The binder covers a surface of archease, here a protein from the TACK group of archaea, that runs from the side of a helix across a long loop to the start of a strand. It offers hydrophobic side chains, scattered charges and exposed backbone groups.

Target sequence: MVSMTGGYRFLPHTADIKVEAWGSDLEEAFKYAGIAFSDIIVDVSKVKKKLSREFDADGGDIQELLYNFIERLILFVDLENIIFSDFNIDMKKASTYILNCTAYGDYIDPDIHGYKTLVKAITYHEMEIIEMPEKILIRYVVDI

Starting binder, a 63-residue miniprotein: FRVDDFSGSQLKEIKKQILEFQADLVAQVKKQFPGFSEREVNKQVYKPLVIKVNKYKEEVAAQ

Here is the predicted structure of the unmutated complex.
Amino acid sequence: MVSMTGGYRFLPHTADIKVEAWGSDLEEAFKYAGIAFSDIIVDVSKVKKKLSREFDADGGDIQELLYNFIERLILFVDLENIIFSDFNIDMKKASTYILNCTAYGDYIDPDIHGYKTLVKAITYHEMEIIEMPEKILIRYVVDI
Amino acid sequence: FRVDDFSGSQLKEIKKQILEFQADLVAQVKKQFPGFSEREVNKQVYKPLVIKVNKYKEEVAAQ
Repeated sequence: MVSMTGGYRFLPHTADIKVEAWGSDLEEAFKYAGIAFSDIIVDVSKVKKKLSREFDADGGDIQELLYNFIERLILFVDLENIIFSDFNIDMKKASTYILNCTAYGDYIDPDIHGYKTLVKAITYHEMEIIEMPEKILIRYVVDI
Repeated sequence: FRVDDFSGSQLKEIKKQILEFQADLVAQVKKQFPGFSEREVNKQVYKPLVIKVNKYKEEVAAQ
């Protein structure tokens, strides 16, 4: 664990991988949701910040926003062979929820980063956003 | 090519094709190395999958 206010862990699941991530606000919780996603695929502690990508996501609610955020990370892996170890997220509510992200990482190298699991998709199944007075808790499942 | 080069509908079709490549490669590796763990299978699949995806992206761009 690196941060006292945010983090993530993997929860038991029979066939897929379930993530629990948290932070003091939505931006921090989404940051750790993204770091956890990378840690499904590689040893995220081995991913240096050699490149960056900027992207946006939106959603009609926070669950859809999370779905679209993680789906974008899946696509970076699948199409560009890029994995991220850190994120700078700005989030706002307008007509929809909008997130703007700068993500930092590297091209995947299995000899450096390992290669644990192929992720097929994120699902809405068992997805939870739980708002507490000083903590946001996120849970999501990816199909492997 | 980059994720932002494609529309949402194009990305859905591309993702569908990638999943088919992945399934085929996993099946081939499991047949050739039946004693491999899932992690070992995934490591064997990764580079061939990248090659197939890159070739597919080139074919799509040439259309």

The binder's N-terminal loop and first helix lie against the target helix that carries R72, L75, D78 and L79, and the first helix also reaches target L118 and K120. The second helix follows the target's long loop around I108, P110 and Y115. All structures and binding effects described here are computed, not measured. Each round changes the binder and compares the result with the running best, which at first is the starting design.

## Round 1: L11V/Q22Y

Both changes are in the binder's first helix, where L11 grazes target L75 and L79 and Q22 rests on target L118. The pair is predicted to be strongly deleterious and is dropped.

The variant has no reliable pose, so its contacts cannot be read. Valine is shorter than leucine and less suited to a helix, while tyrosine may be too bulky beside target L118. Either could be responsible.

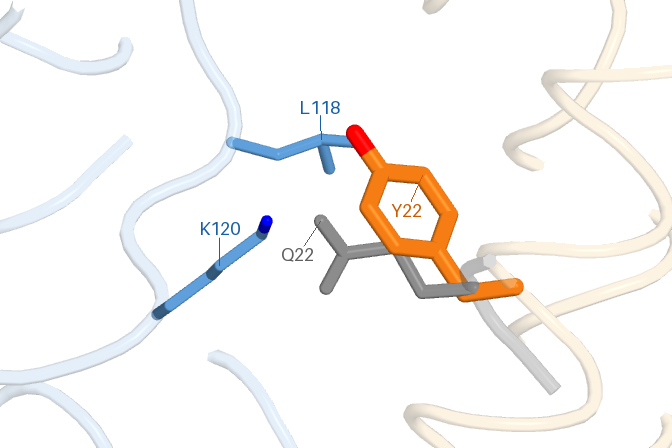
Q22Y, laid onto the earlier design's pose near target L118 and K120, with the old side chain in gray, the new one in orange and target residues in blue. Each close-up shows one of several predicted models, with close polar atoms joined by dashes; the text follows the consensus of the predictions, so the two can differ.

## Round 2: K15L

Binder K15, in the first helix, forms a salt bridge with target D78 and a hydrogen bond to the backbone of target K120. Leucine here is expected to reduce affinity sharply, and the starting design stays.

The model cannot place this variant with confidence. Leucine has neither a charge nor a side-chain donor, so the likely cause is the loss of lysine's link between the target's helix and strand.

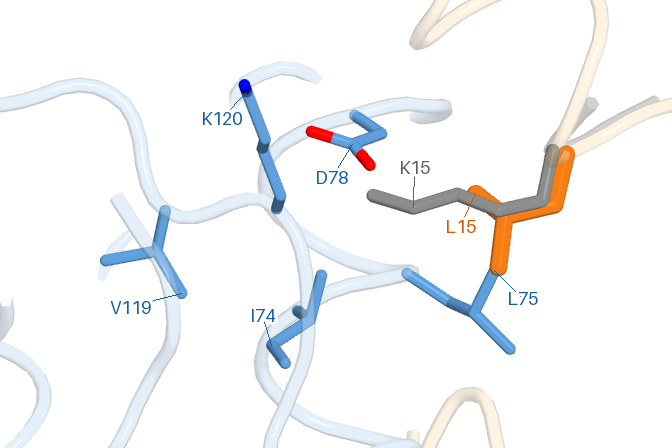
K15L, laid onto the earlier design's pose, with target I74, L75, D78, V119 and K120.

## Round 3: N42Y

In the second helix, binder N42 sits against target Y115, T117 and L118 and hydrogen-bonds to the backbone of target K116. The prediction for tyrosine is strongly deleterious, so asparagine remains.

No dependable pose emerges. A small amide can bond to a backbone at close range, whereas a large ring probably cannot fit the same space or reproduce that geometry.

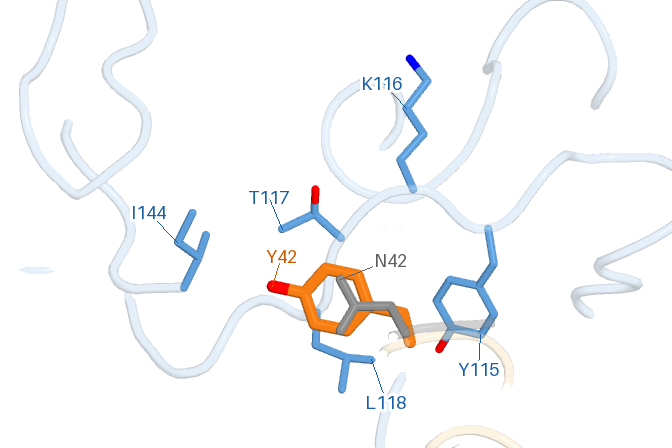
N42Y with target Y115, K116, T117, L118 and I144.

## Round 4: L19E

Binder L19, in the first helix, lies against target K120. Glutamate is expected to reduce affinity, clearly though less severely than the preceding changes, and is not kept.

The pose is uncertain. An acid beside a lysine might seem attractive, but much of a lysine side chain is hydrocarbon. Leucine may suit that stalk better than a charged group that prefers water.

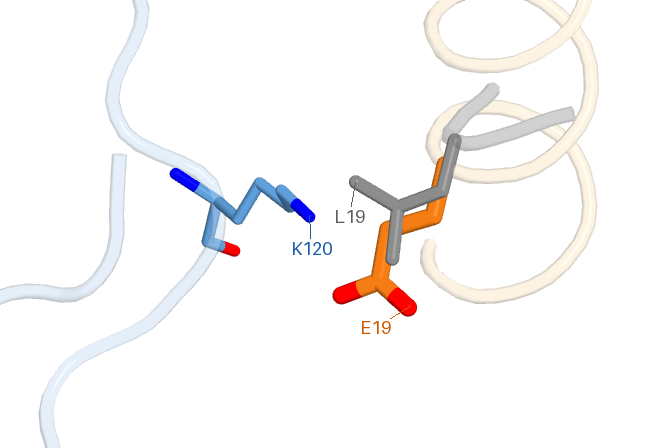
L19E beside target K120.

## Round 5: I18V

Binder I18 packs from the first helix against target D78 and L79. Shortening it to valine is predicted to be strongly beneficial, and this variant becomes the running best.

V18 keeps the contact with target D78 but leaves L79, which binder K57 now packs against. Removing one methyl group may let the helices settle more comfortably on the target, although the contacts alone do not explain so large a gain.

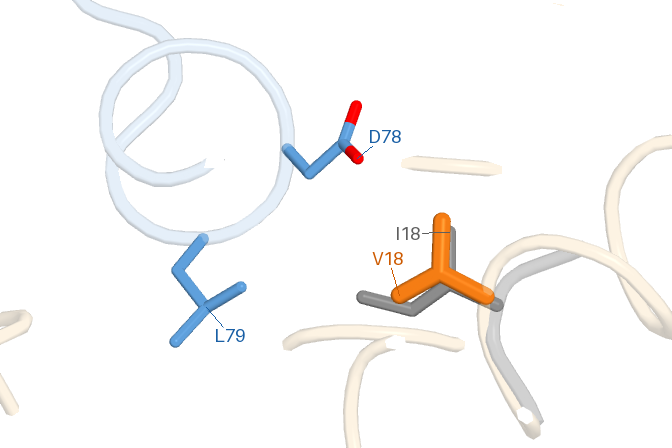
I18V with target D78 and L79.

## Round 6: L11S/K15E

Binder L11 lightly touches target L75 and L79, while K15 bonds to target D78 and the K120 backbone. Together, the changes are expected to reduce affinity greatly, leaving I18V as the running best.

The model finds no convincing pose. Glutamate would put a negative charge beside target D78, and serine removes hydrophobic surface. The result fits round 2, but the two effects cannot be separated.

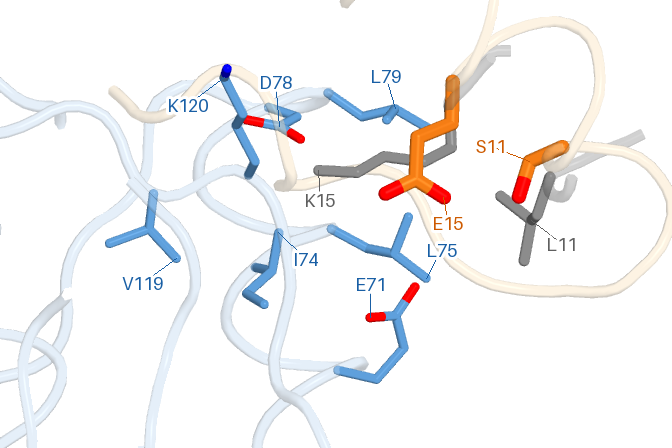
K15E and L11S, laid onto the earlier design's pose, with target E71, I74, L75, D78, L79, V119 and K120.

## Round 7: K15H/V18T

These changes replace two binder residues that meet target D78, K15 through its salt bridge and V18 through packing. The combination is predicted to be highly deleterious and is set aside.

Its placement is unreliable. Histidine is shorter than lysine and mostly uncharged at neutral pH, so it probably cannot maintain the same bonds. Threonine keeps valine's shape but adds polarity, and its own effect is unknown.

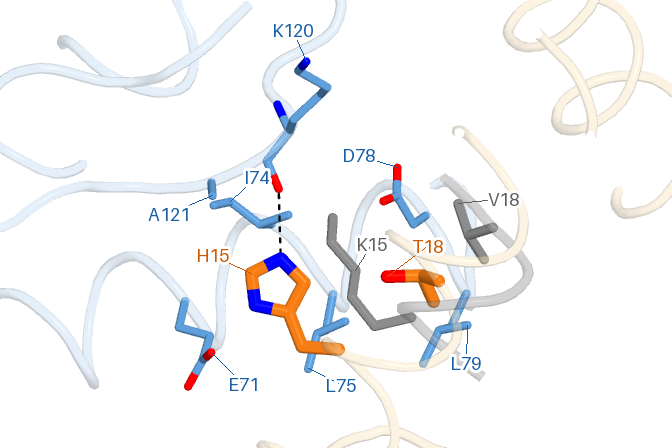
K15H and V18T with target E71, I74, L75, D78, L79, K120 and A121.

## Round 8: Y46F

In the running best, binder Y46 packs from the second helix against target I108, P110 and Y115, and hydrogen-bonds to the I108 backbone. Phenylalanine is expected to cause a large drop in affinity, so the change is not adopted.

There is no trustworthy pose to inspect. Only the hydroxyl is removed, which suggests that, with the rest of this sequence unchanged, its hydrogen bond helps hold the helix against the target loop.

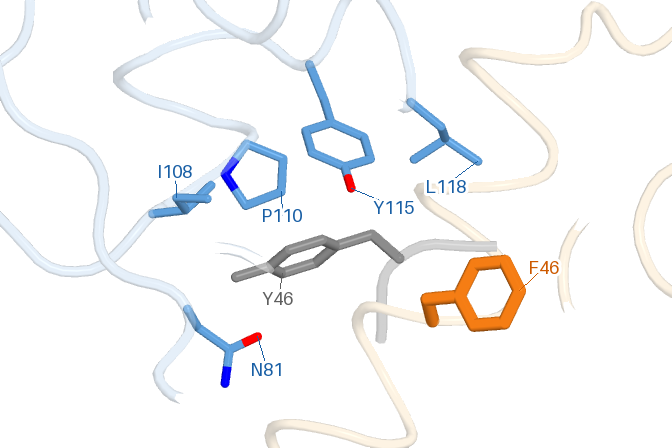
Y46F, laid onto the earlier design's pose, with target N81, I108, P110, Y115 and L118.

## Round 9: K47R

Binder K47, in the second helix, has no consistent contact with the target. Arginine keeps its charge, and is predicted to be strongly deleterious. The running best is unchanged.

R47 only brushes target P110 and D111, but contacts shift elsewhere. Binder F1 gains packing on target L79, binder K15 on target L75, and binder Y46 gains a hydrogen bond to target N81. Meanwhile, binder V50 and K57 lose their packing on target N81 and L79, respectively. The binder may sit less favorably, though these exchanges give no clear explanation.

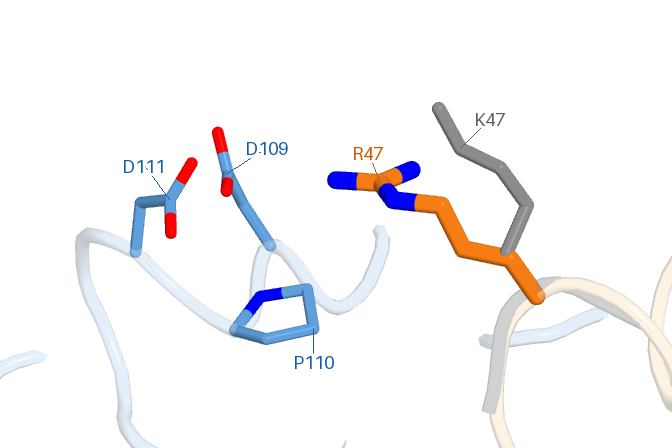
K47R with target D109, P110 and D111.

## Round 10: L11F/L19I

In the first helix, binder L11 makes glancing contact with target L75 and L79, and L19 leans on target K120. Affinity is expected to fall steeply with this pair, and neither change is kept.

F11 packs properly against both target leucines, while I19 has no stable contact. Losing the packing on target K120 would agree with round 4, but the larger ring at position 11 could also be at fault. A fuller local contact does not guarantee a better design.

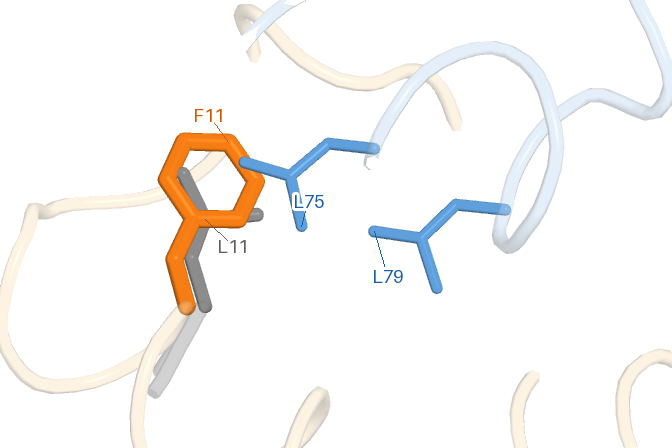
L11F with target L75 and L79.

## Round 11: I14F

Binder I14, also in the first helix, packs against target L79. The model predicts phenylalanine to be severely deleterious, and isoleucine stays.

The variant cannot be confidently positioned. Binder V3 and K57 also gather around target L79, so there may be too little room for a rigid aromatic ring.

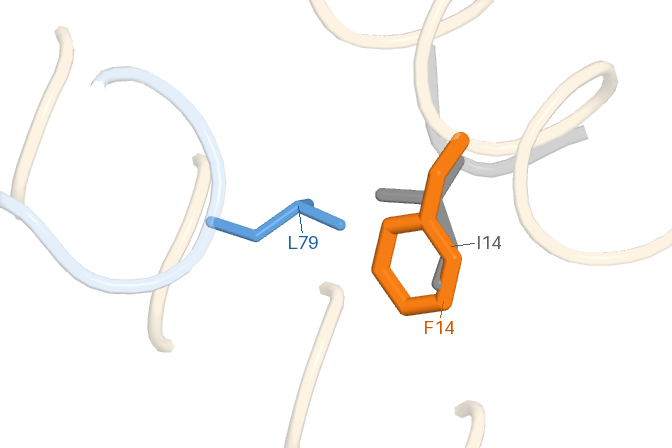
I14F beside target L79.

## Round 12: R2H/E38P

Binder R2, in the N-terminal loop, packs on target E80 and lies near the like charge of target R53. Binder E38, in the second helix, just reaches target T117. The pair is expected to reduce affinity substantially and is discarded.

No firm pose is obtained. Histidine could ease the repulsion but weaken the contact with target E80, and proline could disturb the binder's helix. The round does not tell these apart.

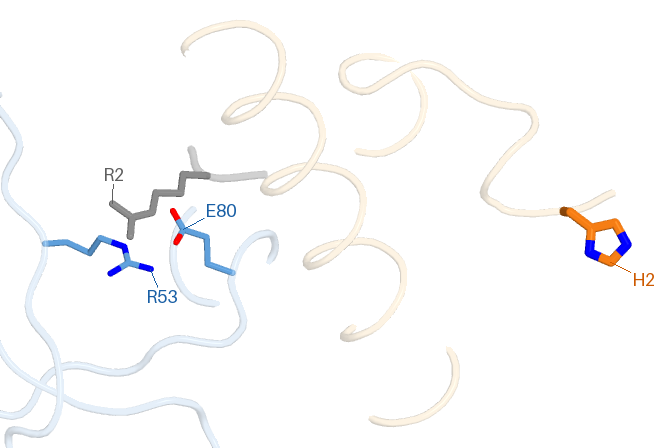
R2H, laid onto the earlier design's pose, with target R53 and E80.

## Round 13: E20I

Binder E20 lies in the first helix and makes no lasting contact with the target. Isoleucine is predicted to be neutral, so the running best keeps its glutamate.

I20 also stays clear of the target, although binder K15 gains packing on target D78. The position probably faces solvent, where extra hydrophobic surface has nothing to bind.

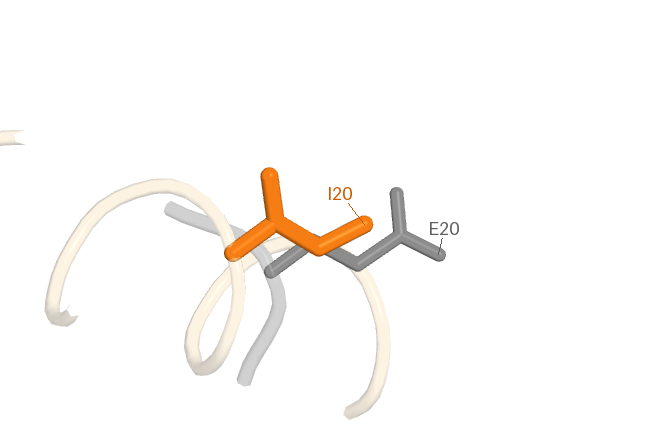
E20I, with no target residue close enough to be drawn.

## Round 14: R39E/Y46F

Both changes are in the second helix. Binder R39 rests against target K116, while Y46 packs on target I108, P110 and Y115 and bonds to the I108 backbone. This pair is expected to enhance affinity greatly, and it joins I18V in the new running best.

E39 packs on target Y115 and K116 and hydrogen-bonds to the Y115 backbone. F46 keeps the ring's packing without the hydrogen bond, and binder K43 gains contact with target G114.

Y46F alone was predicted to be strongly deleterious on the same background, so R39E makes the difference between the two variants. It plausibly removes repulsion from target K116 and supplies another anchor on the loop, making the hydroxyl dispensable. R39E is not tested alone, so whether F46 helps or is merely tolerated remains open.

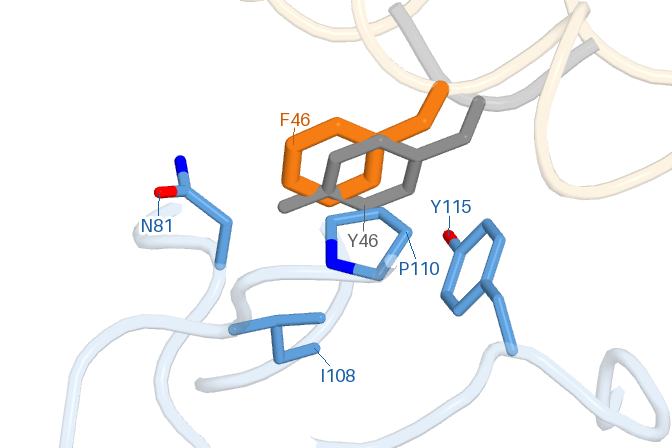
Y46F with target N81, I108, P110 and Y115.

## Round 15: Q44E/V45T

Neither Q44 nor V45, in the binder's second helix, touches the target consistently. Changing both is predicted to be strongly deleterious, and the running best stands.

The pose is doubtful, and direct contacts offer no explanation. The added negative charge, or a polar threonine where valine may support the binder's fold, could act indirectly.

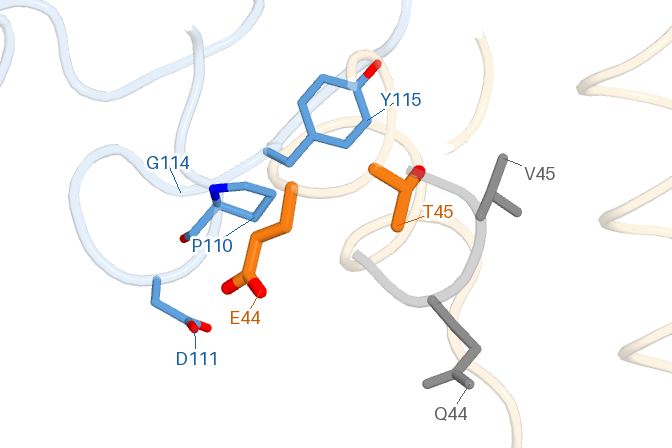
V45T and Q44E, laid onto the earlier design's pose, with target P110, D111, G114 and Y115.

## Round 16: K43N/V50D

Along the second helix, binder K43 lies on target P110 and G114, and V50 on target N81. A large reduction in affinity is expected from this pair, which is not carried forward.

The model settles on no reliable pose. Asparagine lacks lysine's reach, and aspartate puts a charge at a packing contact. Both are also poor helix formers, so either might contribute.

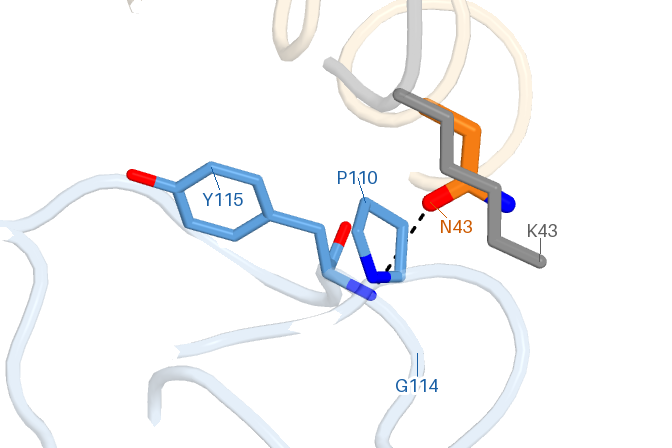
K43N with target P110, G114 and Y115.

## The resulting design

The best design overall carries I18V/R39E/Y46F. Its interface is modelled with confidence, and it is predicted to bind far better than the starting design.

Final sequence: FRVDDFSGSQLKEIKKQVLEFQADLVAQVKKQFPGFSEEEVNKQVFKPLVIKVNKYKEEVAAQ

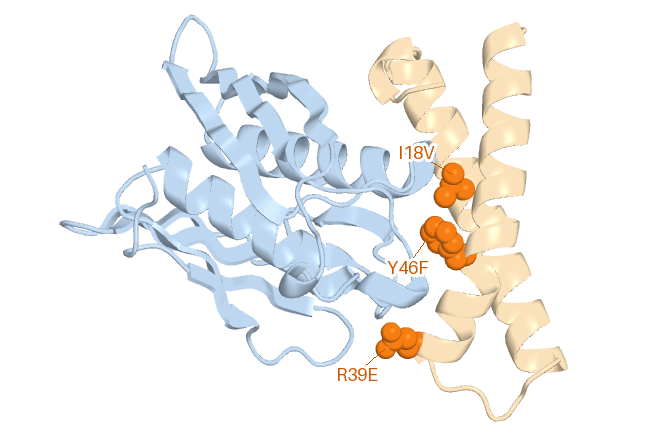
The final complex, with the target in pale blue, the binder in pale orange and the side chains that differ from the start as orange spheres.

## What this target wants

Along the target helix, the predictions favor compact aliphatic side chains: binder I14 against target L79 and the smaller V18 against target D78. They also favor lysine at binder position 15, where it reaches both target D78 and the K120 backbone, and leucine at position 19 against target K120. Binder V3 on the hydrophobic patch and the salt bridge from binder D4 to target R72 persist in the models, but neither is tested.

Along the target loop, the predictions favor a small amide at binder position 42 and an aromatic ring at position 46 against target I108, P110 and Y115. Glutamate at position 39 is favored in combination with F46, and phenylalanine there is supported only alongside that glutamate. Binder K43 and V50 add packing, though they are tested only together.

The predictions argue against large rings at binder positions 14 and 42, removing the positive charge at 15, and placing an acid at 19. Positions without steady contacts also call for care, since even a conservative change such as K47R can shift the modelled interface and lower predicted affinity.